The starting design was a 121-residue nanobody (VHH) directed at a phage protein.

Target sequence: MKKPIVLTIAGSDISFTVTTDDYNAYLNEIMPDNKVAPAHNLVMRTVDTDHKEQLRGVLDNSPGASMQIAGLLTQQFAPAIEIAVKK

Starting nanobody: QLQLVESGGGLVQAGGSMRLSCAASGTLPILAMGWHRQAPGKQRELVARIGEYNTRYDDSVKGRFTISRDNTKNTVYLQMNSLKVEDTAVYYCAALVLVLVGGRYDPAFYWGQGTQVTVSS

Structure prediction before any mutation:
Amino acid sequence: MKKPIVLTIAGSDISFTVTTDDYNAYLNEIMPDNKVAPAHNLVMRTVDTDHKEQLRGVLDNSPGASMQIAGLLTQQFAPAIEIAVKK
Amino acid sequence: QLQLVESGGGLVQAGGSMRLSCAASGTLPILAMGWHRQAPGKQRELVARIGEYNTRYDDSVKGRFTISRDNTKNTVYLQMNSLKVEDTAVYYCAALVLVLVGGRYDPAFYWGQGTQVTVSS
Repeated sequence: MKKPIVLTIAGSDISFTVTTDDYNAYLNEIMPDNKVAPAHNLVMRTVDTDHKEQLRGVLDNSPGASMQIAGLLTQQFAPAIEIAVKK
Repeated sequence: QLQLVESGGGLVQAGGSMRLSCAASGTLPILAMGWHRQAPGKQRELVARIGEYNTRYDDSVKGRFTISRDNTKNTVYLQMNSLKVEDTAVYYCAALVLVLVGGRYDPAFYWGQGTQVTVSS
């Protein structure tokens, strides 16, 4: 699956293209003690080339932004699914 | 918000097999479920993880352990074959969820109580 996602970040629209491989790599990299690096890798890997330097500037000025952006990309790519036991 | 109920574990001879299961209940969306283990004096380490699109194993268990899930019951299973003494550890069921905190989605881990697996020579 391949999904274009546009986010408004610091007043500007930044475009991303997220694939199933990108999503799975992110989930595979997350460990209890390693969440920031996977988030950074996801956002920099999936941002459109034209917006890459702009995004890098945002992240340099707001280190926690990668976690916020990765969270939104993840939610937009695979929205939360309720899990229930069928009787 | 999310509860993980583990079952299985115990004592087994080297070369033997064992199956662990873990059932999740609650309202949080689960991105992946799996098993981590912690041997005495060591850090908790990933054993296996299963998500909607992929399955991952630690290299030390590939070919011997199989993780699977029953989506209709939100339950995961870890089939452990060809067990070795070095597989002795407390095995924790883990769920990776995306939690909304203050308008931000953050990944978080939820853990079961842990179950002892002891492999004797």

Numbering runs sequentially along each chain, without an antibody scheme. The nanobody's CDR2 lay along the target helix bearing Tyr23 and Asn28. CDR3 spanned the target's Ile30 loop and its helical stretch from Met67 to Gln75, CDR1 reached target Leu27 and Ala80, and framework residues covered target Met31 and Pro32. All structures and outcomes here are computed predictions, unverified by experiment.

## Mutant 1: Glu52Gln

Binder Glu52, in CDR2, had no lasting contact with the target. Modelling suggested that Glu52Gln left recognition essentially unaffected, so the starting design stayed. Glutamine found no partner either, and binder Leu98 lost contact with target Thr74. The negative charge seemed dispensable.

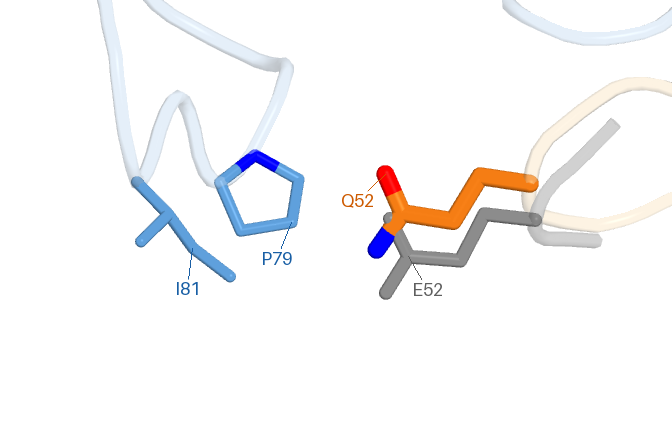
Glu52Gln with target Pro79 and Ile81, showing the old side chain in gray, the new in orange and target residues in blue. In every panel, a dashed line is a polar contact in that particular model; some don't hold up in repeat predictions, and the text doesn't count them.

## Mutant 2: Pro29Ala

In CDR1, Pro29 rested against target Ala80. Pro29Ala was predicted to be binding-neutral and was not kept. Alanine touched target Ile81 instead, apparently trading one small nonpolar contact for another.

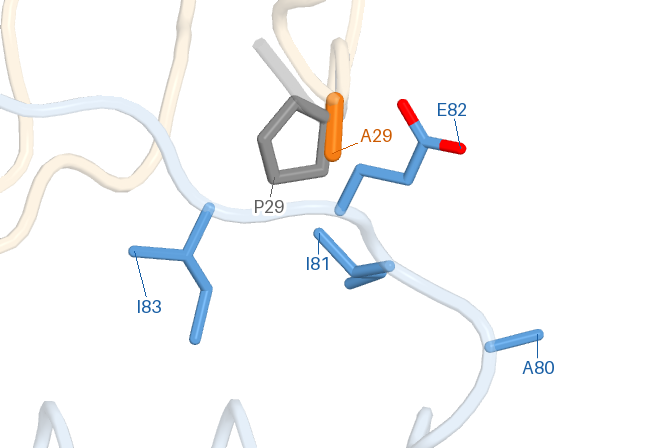
Pro29Ala with target Ala80, Ile81, Glu82 and Ile83.

## Mutant 3: Asn54Asp + Arg104Gln + Tyr105Trp

CDR2's Asn54 touched target Asn24 and hydrogen-bonded to target Asn28. In CDR3, Arg104 met target Gln68, and Tyr105 covered target Gly71 and Gln75. Predicted binding decreased with these substitutions, and they were dropped. No reliable pose emerged. Added negative charge or the bulkier ring might have interfered, but no substitution could be singled out.

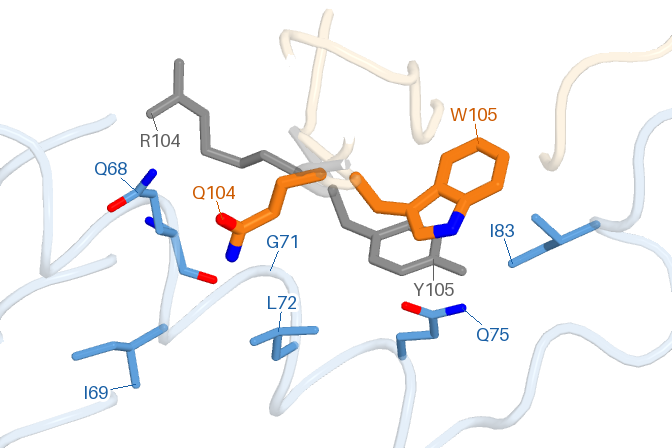
Tyr105Trp and Arg104Gln with target Gln68, Gly71, Leu72 and Gln75.

## Mutant 4: Glu52Thr

Here the binder's unengaged Glu52 became a shorter, branched threonine. The prediction was no appreciable change in binding, and glutamate stayed. Threonine also made no steady contact, and binder Leu98 again left target Thr74, suggesting that this contact mattered little.

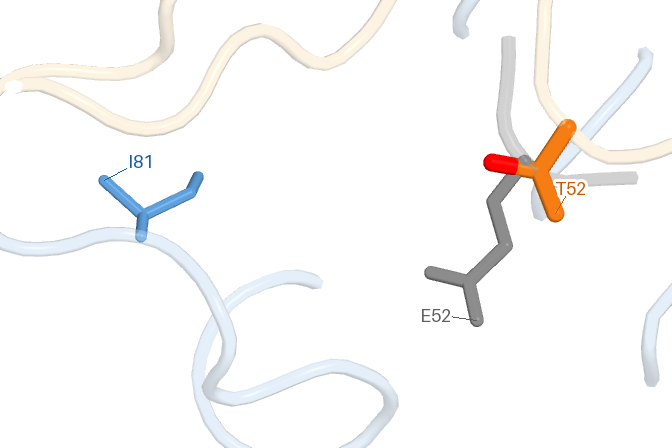
Glu52Thr with target Ile81.

## Mutant 5: Arg49Asp

Arg49 of CDR2 hydrogen-bonded to the backbone of target Leu27 and Ile30. The model suggested that Arg49Asp hindered recognition, so arginine was retained. The mutant could not be placed with confidence. Aspartate is short and negative, and probably could not replace arginine as a hydrogen-bond donor to backbone carbonyls.

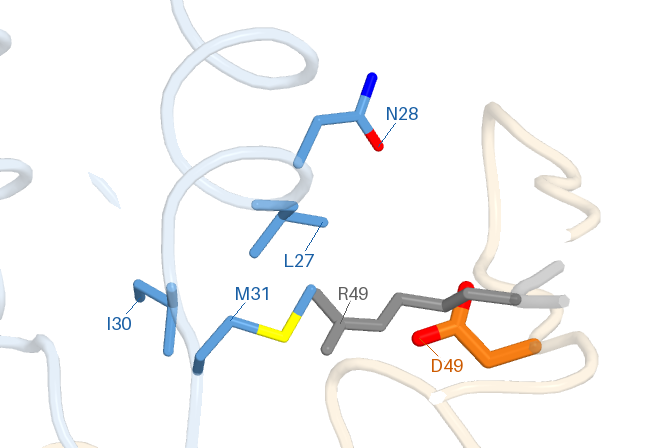
Arg49Asp with target Leu27, Asn28, Ile30 and Met31.

## Mutant 6: Arg104His

Binder Arg104 leaned on target Gln68. Arg104His was computed to be roughly neutral for binding and was not adopted. Histidine kept that contact and added a hydrogen bond to the same glutamine, while binder Leu98 lost target Thr74. The new bond may only have replaced one to water.

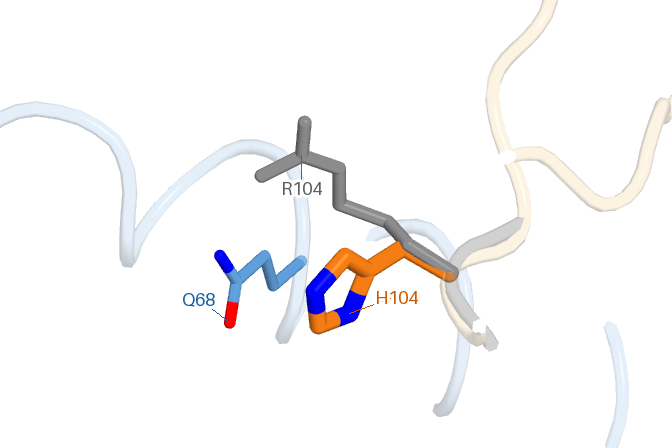
Arg104His with target Gln68.

## Mutant 7: Glu52Gln + Arg56Leu + Asp106Leu

In CDR2, Glu52 lacked a partner, while Arg56 touched target Asn28 and hydrogen-bonded to its backbone. CDR3's Asp106 only grazed target Met67. Together, the substitutions increased predicted binding, and this mutant became the best design so far.

Leu106 settled against target Met67, Leu56 touched target Asn28 without the hydrogen bond, and Gln52 brushed target Ala78. Elsewhere, binder Tyr53 gained target Phe77, while binder Leu98 and Pro107 lost target Thr74 and Ile30, respectively. Leucine suits a nonpolar methionine better than aspartate does, and Glu52Gln alone had been neutral, so the leucines plausibly helped, though neither was tested separately.

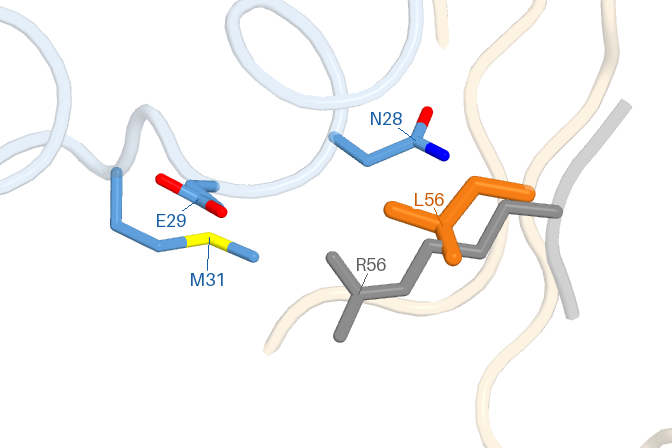
Arg56Leu with target Asn28, Glu29 and Met31.

## Mutant 8: Asn54Tyr

Binder Asn54 still touched target Asn24 and hydrogen-bonded to target Asn28. The prediction for Asn54Tyr was a large loss of binding, and it was discarded. No dependable pose was found. A bulky ring probably could not fit against the helix or reproduce the small amide's bond.

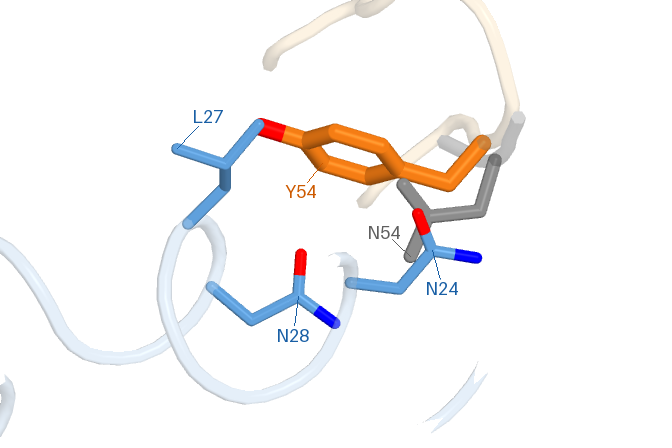
Asn54Tyr with target Asn24, Leu27 and Asn28.

## Mutant 9: Leu28Ile + Pro29Trp + Leu56Thr

In CDR1, Leu28 had no stable contact and Pro29 met target Ala80, while CDR2's Leu56 lay against target Asn28. Modelling suggested that the combination impaired recognition, so it was set aside.

Ile28 remained unengaged, Trp29 spread over target Gln75, Pro79 and Ala80, and Thr56 hydrogen-bonded to target Asn28. Framework His36, however, lost target Pro32. The new contacts may have come at the expense of fit elsewhere, but the responsible substitution was unclear.

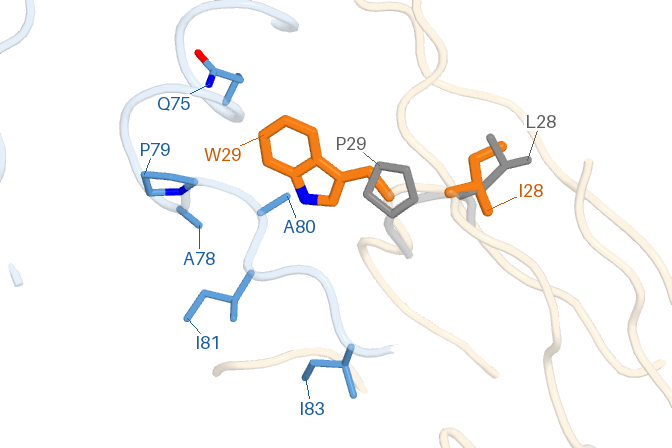
Pro29Trp and Leu28Ile with target Gln75, Pro79, Ala80 and nearby residues.

## Mutant 10: Gln52Glu + Tyr53Phe + Asn54Gly

Within CDR2, Gln52 skimmed target Ala78, Tyr53 contacted target Thr20, Tyr23 and Phe77, and Asn54 engaged target Asn24 and Asn28. Applied to the best design so far, these substitutions were predicted to disfavor binding and were not kept.

Glu52 still skimmed target Ala78, and Phe53 added target Met1 and Ala78 to the ring's contacts, but Gly54 held nothing. Losing asparagine's hydrogen bond was a plausible cause, consistent with Asn54Tyr though not isolated here.

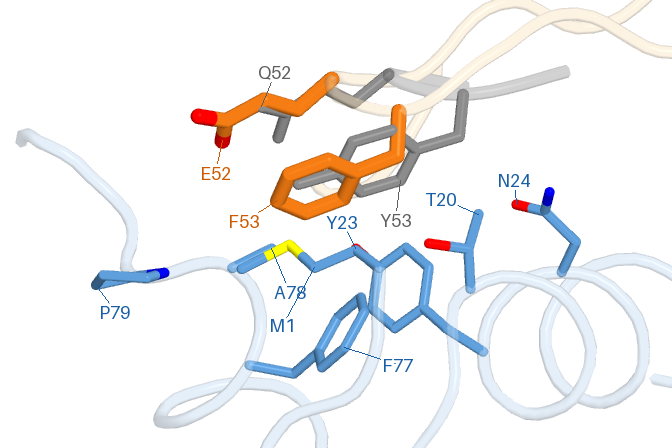
Tyr53Phe and Gln52Glu with target Met1, Thr20, Tyr23, Phe77 and Ala78.

## Mutant 11: Leu28Val

Binder Leu28 made no persistent target contact. Predicted binding was about the same with Leu28Val, so leucine stayed. Binder Leu98 regained target Thr74, but valine itself remained unengaged, which likely explained the tolerance.

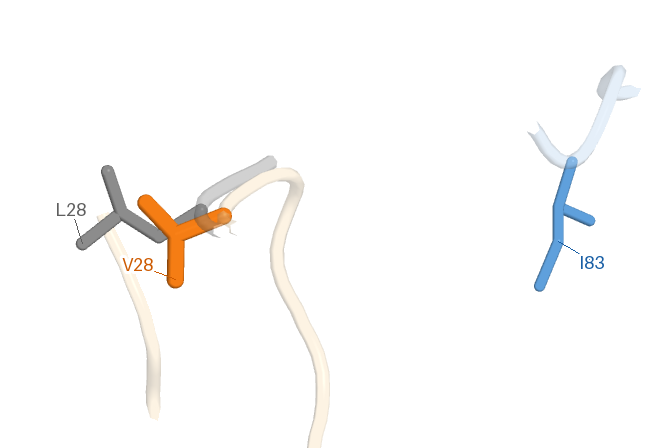
Leu28Val with target Ile83.

## Mutant 12: Ile30Trp

The binder's Ile30, in CDR1, just reached target Ala80. The computed verdict on Ile30Trp was no real change in binding, and it was not carried forward. Tryptophan only brushed target Ile81, so its extra surface probably went unused.

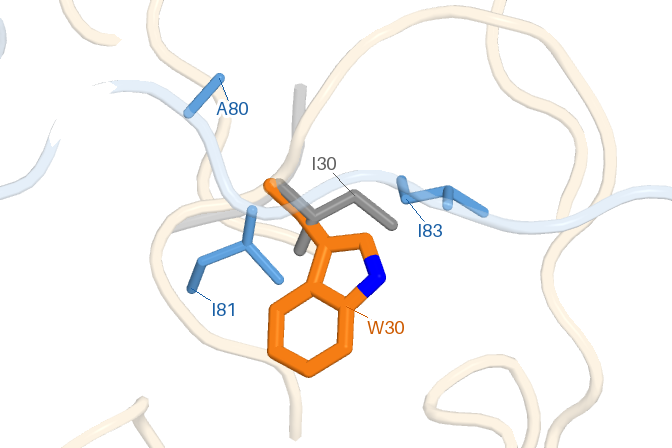
Ile30Trp with target Ala80, Ile81 and Ile83.

## Mutant 13: Leu31Thr

CDR1's Leu31 sat against target Leu27. The model suggested that Leu31Thr weakened recognition, and leucine was retained. Threonine still touched target Leu27, and binder Pro107 gained packing against target Ile30 and Lys35, but binder Tyr53 and Leu98 lost target Phe77 and Gln75, respectively. A smaller, polar side chain likely matched this hydrophobic spot less well.

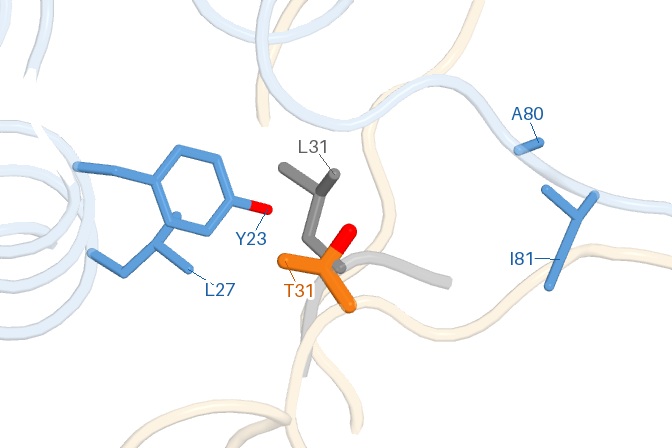
Leu31Thr with target Tyr23, Leu27, Ala80 and Ile81.

## Mutant 14: Pro29Arg

Binder Pro29 still rested on target Ala80. Pro29Arg was predicted to favor binding and joined the best design so far. Arginine hydrogen-bonded to the backbone of target Ala78 and lay against target Ile81. Proline cannot donate a hydrogen bond, so satisfying this loop carbonyl probably helped.

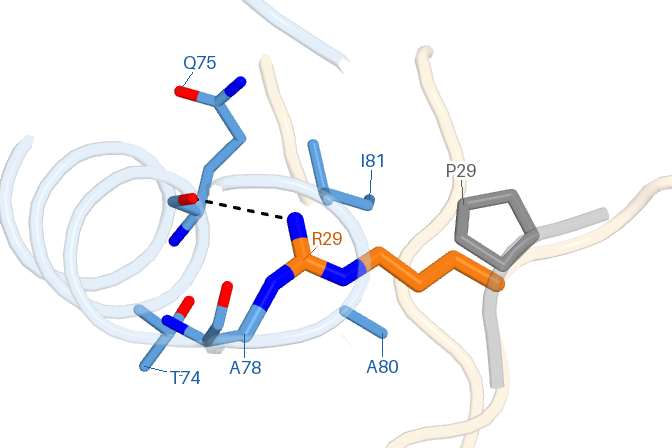
Pro29Arg with target Ala78, Ala80, Ile81 and nearby residues.

## Mutant 15: Arg29His

The binder's new Arg29, engaged with target Ala78 and Ile81, next became histidine. Predicted binding increased, and Arg29His was carried forward. Histidine preserved the backbone bond and contacted target Pro79 and Ala80 in place of Ile81. Its compact ring may have fitted the loop more closely while giving up less flexibility.

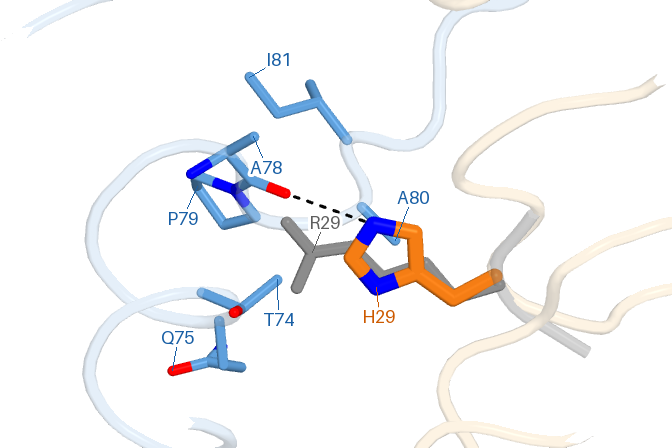
Arg29His with target Ala78, Pro79, Ala80 and Ile81.

## Mutant 16: Leu96Val

Leu96 of CDR3 pressed against target Ile30. The prediction for Leu96Val was a loss of binding, so leucine stayed. Valine scarcely reached that isoleucine. Binder His29 gained target Gln75, but binder Leu31 and Leu98 lost target Thr74, and framework His36 lost target Pro32. Shortening the side chain apparently loosened packing beyond its own site.

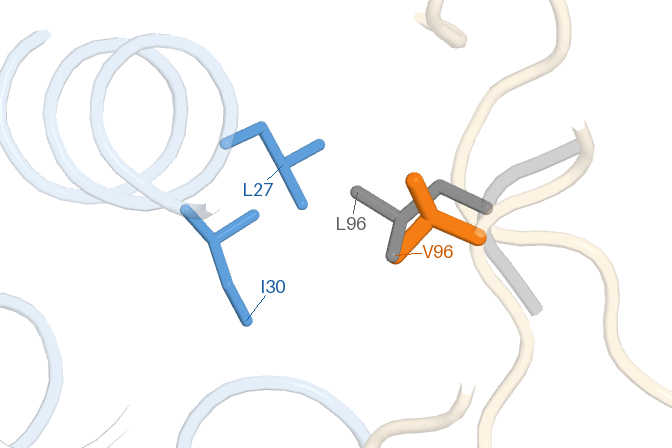
Leu96Val with target Leu27 and Ile30.

## The final design and what the target favors

The best design overall was mutant 15, carrying Pro29His + Glu52Gln + Arg56Leu + Asp106Leu. It was predicted to bind far better than the start, with moderate confidence in its modelled interface.

Final nanobody: QLQLVESGGGLVQAGGSMRLSCAASGTLHILAMGWHRQAPGKQRELVARIGQYNTLYDDSVKGRFTISRDNTKNTVYLQMNSLKVEDTAVYYCAALVLVLVGGRYLPAFYWGQGTQVTVSS

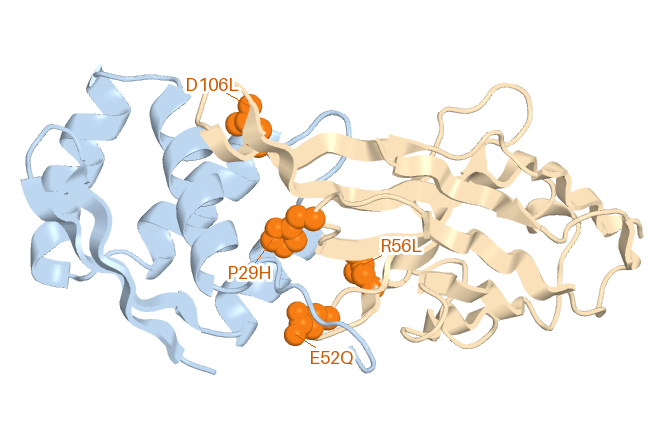
The final complex, with the target in pale blue, the binder in pale orange and side chains that differ from the start as orange spheres.

The predictions favored hydrogen-bonding side chains of suitable reach: binder Arg49 for the backbone of target Leu27 and Ile30, a compact Asn54 for target Asn28, and a donor at binder position 29, preferably histidine, for the backbone of target Ala78. They also favored leucines at binder positions 31 and 96, against target Leu27 and Ile30. Leucines at binder positions 56 and 106 were supported only jointly, alongside Gln52. The binder's aromatic Tyr53, Tyr105, Phe109 and Trp111 supplied further packing, though none was varied alone.

Single substitutions at binder positions 28, 30, 52 and 104 made little difference. The predictions argued against aspartate at 49, bulk at 54, and smaller or more polar replacements for the leucines at 31 and 96.